Q: The target is a DUF386 domain-containing protein from Negativicutes.

Target sequence: MIYGNIHQQETYEFLPAAIRRCLTFARTPEFAALATGSHPIEGKECFVNIASYTTKPEAECSWEAHKDYLDIHILSEGSEYIDIAFLENMKLGAYHKDSDYQEVTGKSQARVLLQPGDFLICFPEDGHKPGIAAETPAPLKKGIFKVRI

Starting minibinder: SDEIRRLREEVRRRSGAELSELVLRAMLRHFRRKYGPDFSVEDAARIVEERGPISVFFEKAPEYEEEEREARRRRR

Computed backbone of the complex, before any changes:
Amino acid sequence: MIYGNIHQQETYEFLPAAIRRCLTFARTPEFAALATGSHPIEGKECFVNIASYTTKPEAECSWEAHKDYLDIHILSEGSEYIDIAFLENMKLGAYHKDSDYQEVTGKSQARVLLQPGDFLICFPEDGHKPGIAAETPAPLKKGIFKVRI
Amino acid sequence: SDEIRRLREEVRRRSGAELSELVLRAMLRHFRRKYGPDFSVEDAARIVEERGPISVFFEKAPEYEEEEREARRRRR
């Protein structure tokens, strides 16, 4: 997993081009203006899901992981905590192949705060629990880029 | 410039997309590197219509990064 900010361009030049392009797009007004829903980028190799929702108490949030894609979570509005843990230390539930969704349970190892422009990259080994209210429940908008592995 | 304004208008007319100036500059820079310096605004807008602006942007991410750097240098 990689936690950073989209405006630190030089810091992230080492990343693969497929990931860097997503961070570059996130700096554009076009990204900020995208409507909620799924937006294709490069066939099945890359797409972005624009989500808008109200954050919740940690106990109401769900752990997840993905097998076929890495995630890049980038906030455009609001804030959230994302709990993280290495999938090796967690219990796997059902895997939903059609949505590339791995149900996961276990103990959090760390928590990150995302604010507008912050990102979290989650690889298949990275269990994550997004949507946690930083203070009180509040609305957010974010992009979740999916890059095929 | 007049070329970027024309490209914006053609992209809007063909595809309904409203693109920012830096994105339009990056697209034109990329297409002219690939197809030659006389590659027209009309042909660029046609490619954007056919492939979609997000997909075309992702081909031109390096050129967009160049335009960002140049835009920062020009700020007063």
């Amino acid at each position: 997993m990689i936690y950073g900010n989209i405006h630190q361009q030089e810091t992230y030049e080492f990343l693969p081009a497929a990931i860097r392009r997503c961070l570059t797009f996130a700096r554009t007004p076009e990204f900020a203006a995208l409507a909620t829903g799924s937006h294709p980028i490069e066939g099945k190799e890359c797409f972005v899901n624009i989500a808008s929702y109200t954050t919740k108490p940690e106990a109401e949030c769900s752990w997840e992981a993905h097998k076929d894609y890495l995630d890049i979570h980038i906030l455009s509005e609001g804030s959230e905590y994302i709990d993280i843990a290495f999938l090796e230390n967690m219990k796997l539930g059902a895997y939903h192949k059609d949505s590339d969704y791995q149900e996961v349970t276990g103990k959090s190892q760390a928590r990150v705060l995302l604010q507008p422009g912050d990102f979290l990259i989650c690889f298949p080994e990275d269990g994550h629990k997004p949507g946690i209210a930083a203070e009180t429940p509040a609305p957010l908008k974010k992009g979740i880029f999916k890059v095929r592995i | 410039s007049d070329e970027i304004r024309r490209l914006r208008e053609e992209v809007r007319r063909r595809s309904g997309a409203e693109l920012s100036e830096l994105v339009l500059r990056a697209m034109l820079r990329h297409f002219r590197r690939k197809y030659g310096p006389d590659f027209s605004v009309e042909d660029a807008a046609r490619i954007v219509e056919e492939r979609g602006p997000i997909s075309v942007f992702f081909e031109k991410a390096p050129e967009y990064e160049e335009e960002e750097r140049e835009a920062r240098r020009r700020r007063r």

All structures and binding effects here are computed predictions, not measurements.

How is binding affected by V to M at binder position 23?

A: Negatively, by prediction. In helix 2, V23 rests against target E30, whereas the methionine variant has no reliable placement. A flexible chain may suit this spot poorly.

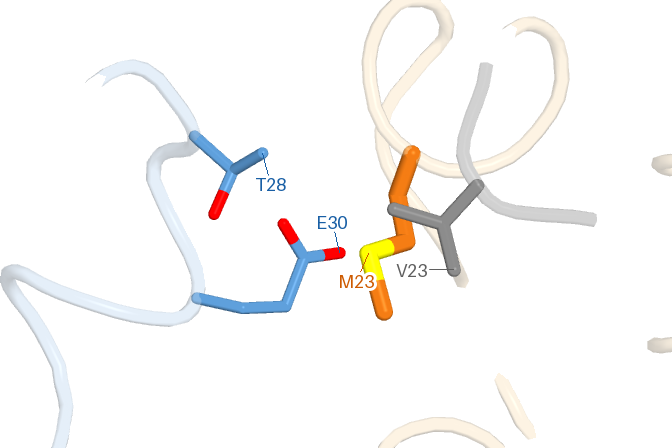
V to M at position 23, with the old side chain gray, the new one orange, and target T28 and E30 blue. Each close-up shows one of several predicted models, with close polar atoms joined by dashes; the text counts only contacts that most of the models share.

Q: What is the predicted effect of E to D at position 18?

A: Negative. This loop glutamate has no lasting contact with the target, so contacts don't explain why shortening it leaves the binder's placement uncertain.

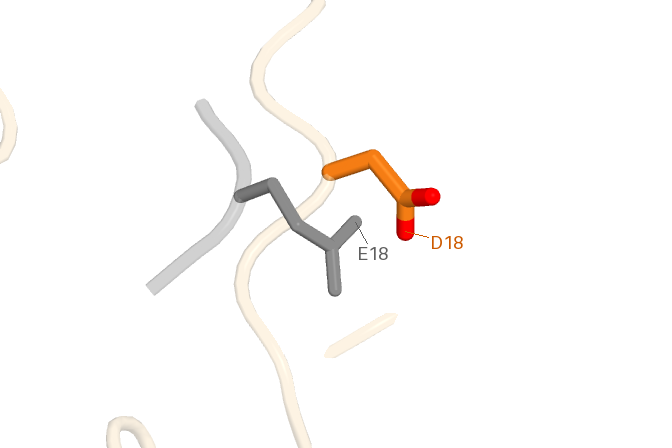
E to D at position 18, overlaid on the earlier pose, with no target residue near enough to draw.

Q: True or false: with E to H at position 68, the variant and the running best bind about equally.

A: False; it is predicted to bind worse. E68 in helix 4 forms a salt bridge with target R27. Histidine lacks the negative charge, which may be why no convincing complex emerges.

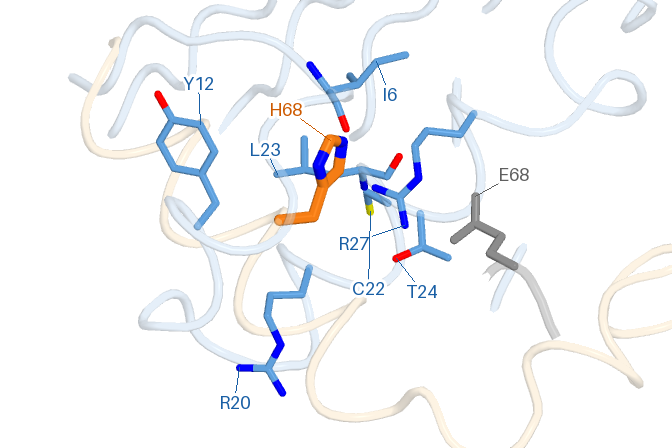
E to H at position 68, overlaid on the earlier pose, with target residues including R20, T24 and R27.

Q: Imagine changing only Y to F at position 64. How would affinity compare?

A: Expected affinity is lower. Y64 in helix 4 lies against target T24 and T28, and the variant cannot be placed reliably. The tyrosine hydroxyl may suit these partly polar neighbours.

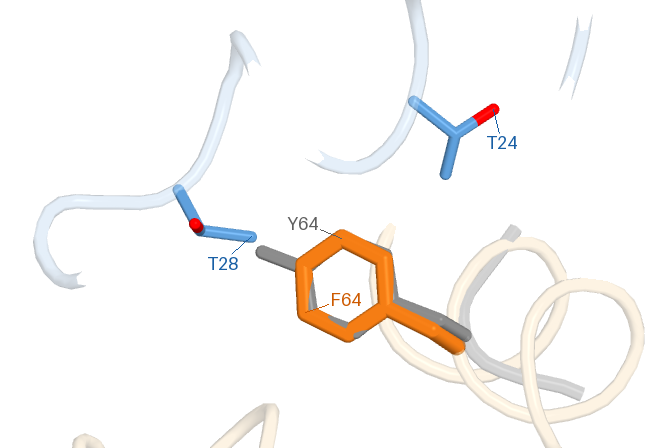
Y to F at position 64, beside target T24 and T28.

Q: Is V to F at position 23 likely to hurt the interaction?

A: No, it is predicted to help, and this variant becomes the running best. Like valine, phenylalanine meets target E30, perhaps covering its side-chain carbons better without methionine's flexibility. The gain comes despite binder S55 losing its hydrogen bond to the backbone of target I41.

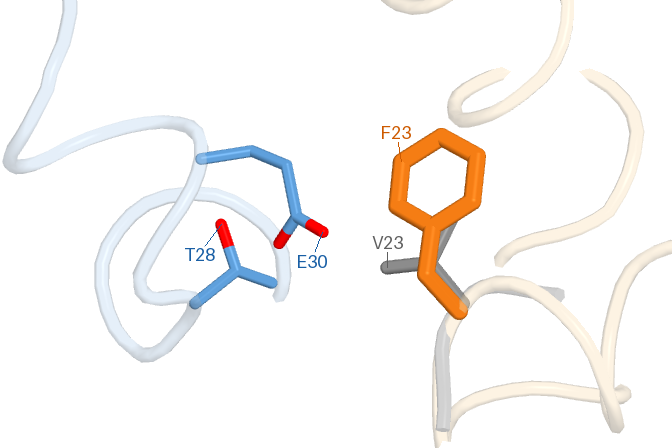
V to F at position 23, beside target T28 and E30.

Q: How is binding affected by L to H at position 19, I to Y at 54, F to W at 57 and F to E at 58?

A: Very negatively, in the prediction. Loop residue L19 touches target E30. In helix 4, I54, F57 and F58 cover a largely hydrophobic patch around target F25 and I41. The variant finds no dependable pose. Added bulk and charge probably suit that patch badly, though no mutation can be blamed alone.

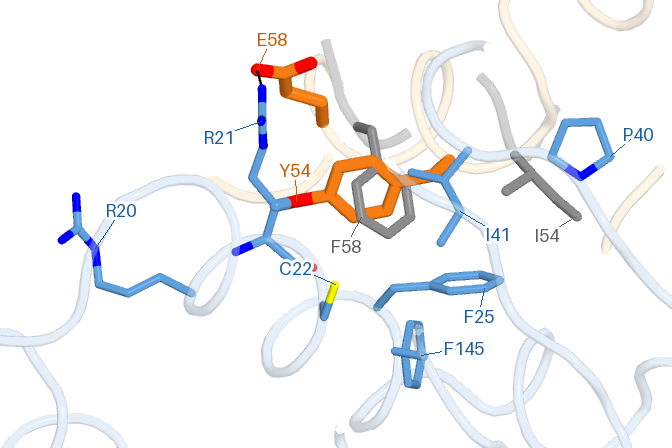
I to Y at position 54 and F to E at 58, with target residues including R21, F25 and I41.

Q: What is the predicted effect of D to E at position 2, F to V at 23, P to Y at 53 and P to E at 62?

A: Positive, and all four carry forward. In helix 4, Y53 reaches target E30 where proline made no regular contact, and the restored V23 meets target T28 and E30. Positions 2, in helix 1, and 62, in helix 4, stay off the interface. The new aromatic contact is a plausible contributor, but it is not isolated here.

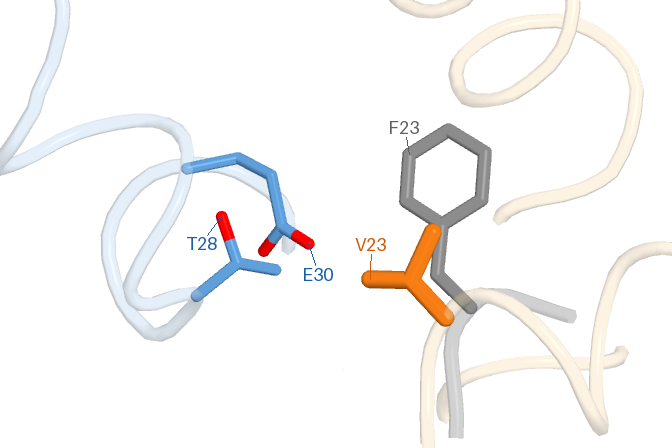
F to V at position 23, beside target T28 and E30.

Q: True or false: F to Q at position 57 with F to S at 58 leaves binding about equal.

A: False; modelled binding is far worse. F57 covers target T24, F25 and T28. F58 nestles against target R21, C22, F25 and I41, with a backbone hydrogen bond to R21. The polar replacements yield no trustworthy pose, probably because the hydrophobic cover is gone.

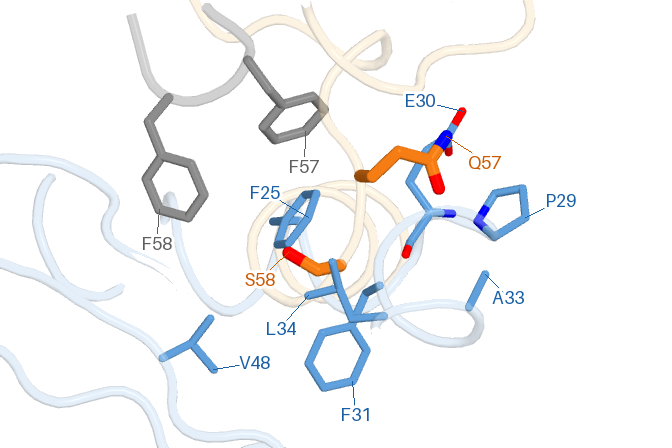
F to Q at position 57 and F to S at 58, overlaid on the earlier pose, with target residues including F25, E30 and L34.

Q: Imagine I to L at position 54 together with K to A at 60. How would affinity compare?

A: Predicted affinity is much higher, making this the running best. L54 keeps isoleucine's contacts with target F25 and I41 but leaves L34, and binder F58 loses its backbone hydrogen bond to target R21. Position 60, also in helix 4, has no stable contact either way. The contacts don't explain the gain; leucine may fit better, or either mutation may favor the helix.

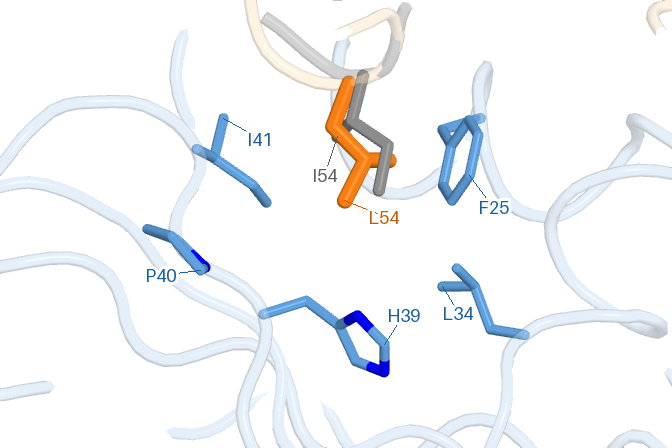
I to L at position 54, with target residues including F25, L34 and I41.

Q: Is L to F at position 19 with L to P at 54 likely to hurt?

A: Yes, the predicted loss is large. F19 still meets target E30, but P54 only grazes target L34, P40 and I41, where leucine sat against F25 and I41. Proline's short reach and tendency to disrupt helices make it the likelier cause.

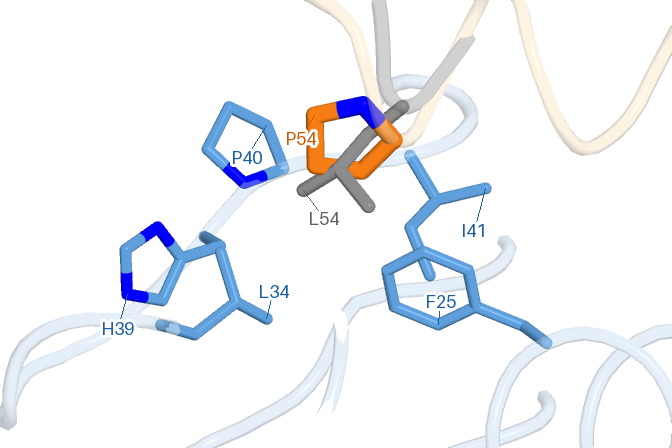
L to P at position 54, with target residues including F25, P40 and I41.

Q: How is binding affected by Y to R at position 53?

A: Very negatively, as modelled. In the running best, Y53 leans on target F25 and E30. With arginine the binder sits differently, and R53 hydrogen-bonds to the backbone of target K67. The original site seems to favor a ring over a positive charge, despite the nearby glutamate.

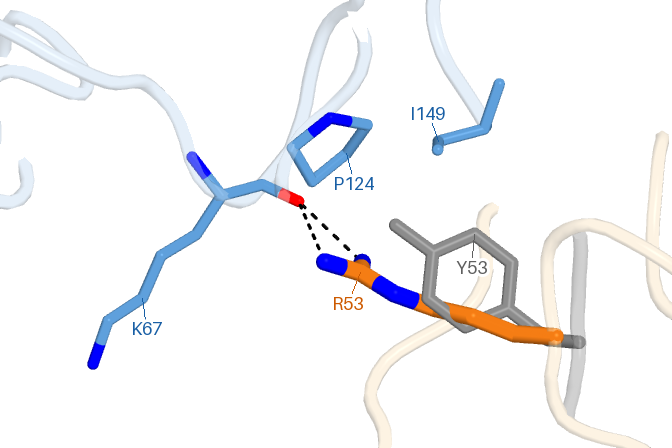
Y to R at position 53, with the old binder overlaid on the new pose near target K67, P124 and I149.

Q: What is the predicted effect of R to E at position 14, L to F at 19, I to L at 47 and L to I at 54?

A: Negative. Positions 14, in helix 1, and 47, in helix 3, remain off the interface, and F19 keeps the contact with target E30. I54 adds target L34 and H39 to F25 and I41. The result is consistent with a preference for leucine at 54, without isolating it.

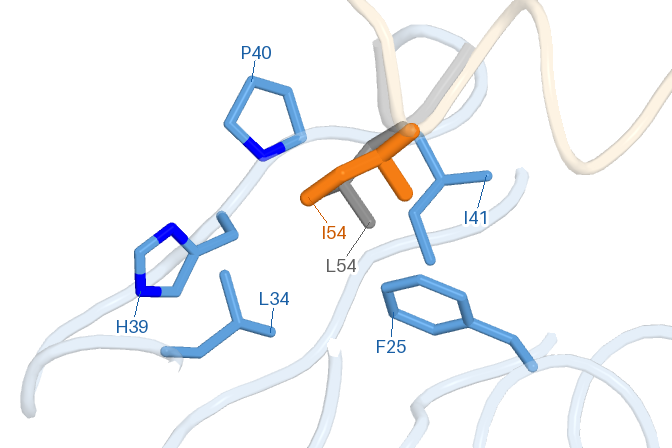
L to I at position 54, with target residues including F25, L34, H39 and I41.

Q: True or false: R to A at position 72 leaves binding about equal.

A: True, by prediction. R72 in helix 4 only brushes target Q9, so alanine apparently gives up little by losing that contact. The running best keeps arginine.

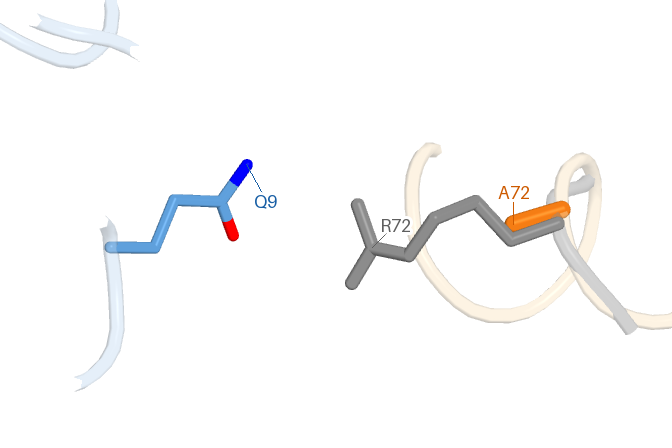
R to A at position 72, near target Q9.

Q: Imagine S to N at position 15, I to L at 47, V to L at 48 and Y to I at 64. How would affinity compare?

A: Computed affinity is lower. The first three positions, in helices 1 and 3, make no persistent target contact. I64 keeps target T24 but loses T28, and binder S20 loses its contact with target P29 and its hydrogen bonds to E30. New interactions do not make up the difference: binder Y53 hydrogen-bonds to target E30, binder E65 forms a salt bridge with target R20, and binder R72 settles against target Q9.

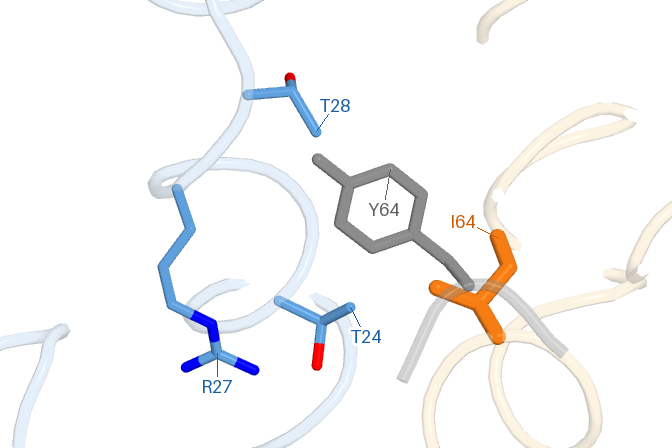
Y to I at position 64, beside target T24, R27 and T28.

Q: Is L to F at position 54 likely to hurt?

A: Yes, predicted binding is far worse. The ring keeps target F25 and I41 and also reaches target L34, H39 and V48, but binder F58 loses touch with target F145. The extra bulk may push its neighbour out of place, so touching more residues need not mean fitting better.

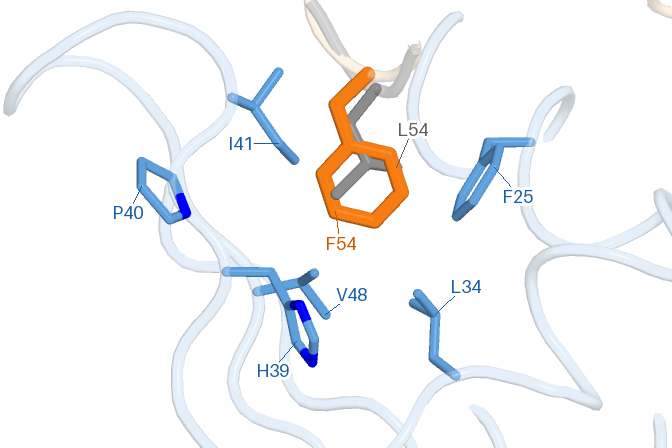
L to F at position 54, with target residues including F25, I41 and V48.

Q: How is binding affected by L to F at position 54, F to Y at 57, F to Y at 58 and R to M at 72?

A: Very negatively, by prediction. L54, F57 and F58 normally surround target F25, while R72 skims target Q9; the variant has no credible placement. F54 is unfavorable by itself, and burying the new hydroxyls may add a cost.

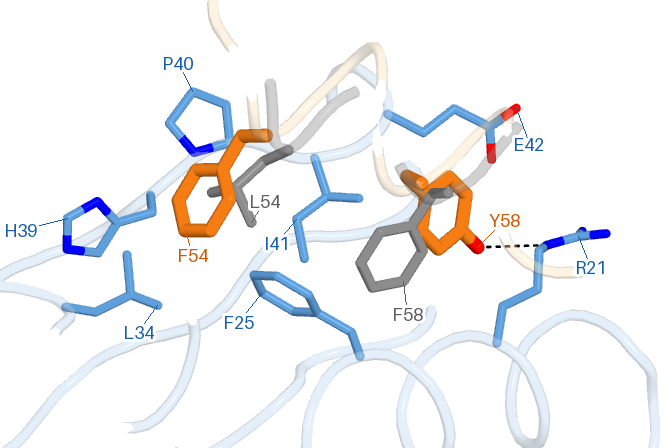
L to F at position 54 and F to Y at 58, with target residues including R21, F25 and I41.

Q: Briefly, what is the predicted effect of F to D at position 58?

A: Strongly negative. F58 sits among target R21, C22, F25, I41 and F145. Aspartate instead hydrogen-bonds to target T24 in a different binding arrangement, probably because a small charged group cannot fill that mostly nonpolar site.

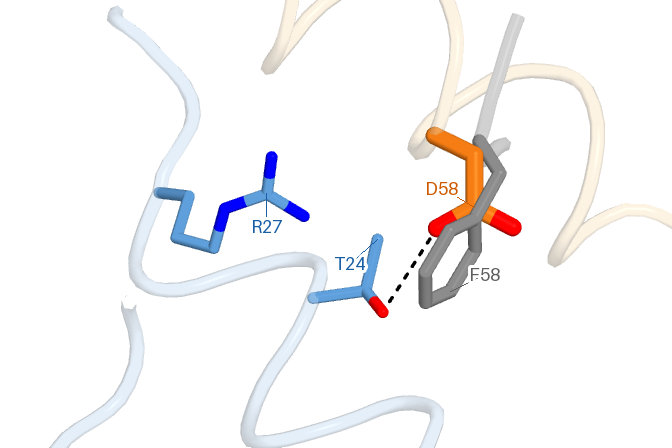
F to D at position 58, with the old binder overlaid on the new pose near target T24 and R27.

Q: Which design is best overall?

A: The one carrying D to E at position 2, P to Y at 53, I to L at 54, K to A at 60 and P to E at 62. It is predicted to bind far better than the start, with a confidently modelled interface.

Final sequence: SEEIRRLREEVRRRSGAELSELVLRAMLRHFRRKYGPDFSVEDAARIVEERGYLSVFFEAAEEYEEEEREARRRRR

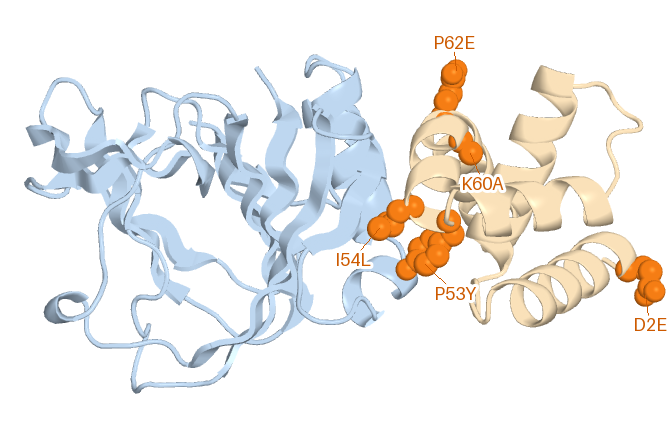
The final complex, with the target pale blue, the binder pale orange and side chains that differ from the start as orange spheres.

Q: What does this target want from a binder?

A: The predictions favor a hydrophobic helix face around target F25 and I41: tyrosine at binder position 53, leucine at 54 and phenylalanines at 57 and 58. Farther along, they favor tyrosine at 64 against target T24 and T28, and glutamate at 68 paired with target R27. Binder L19, S20 and V23 hold target E30 through nonpolar contact and hydrogen bonds; phenylalanine at 23 also helps in the starting design, whereas methionine hurts. The predictions disfavor charge at 53 or 58, polar replacement of the phenylalanine pair, and proline or an aromatic ring at 54.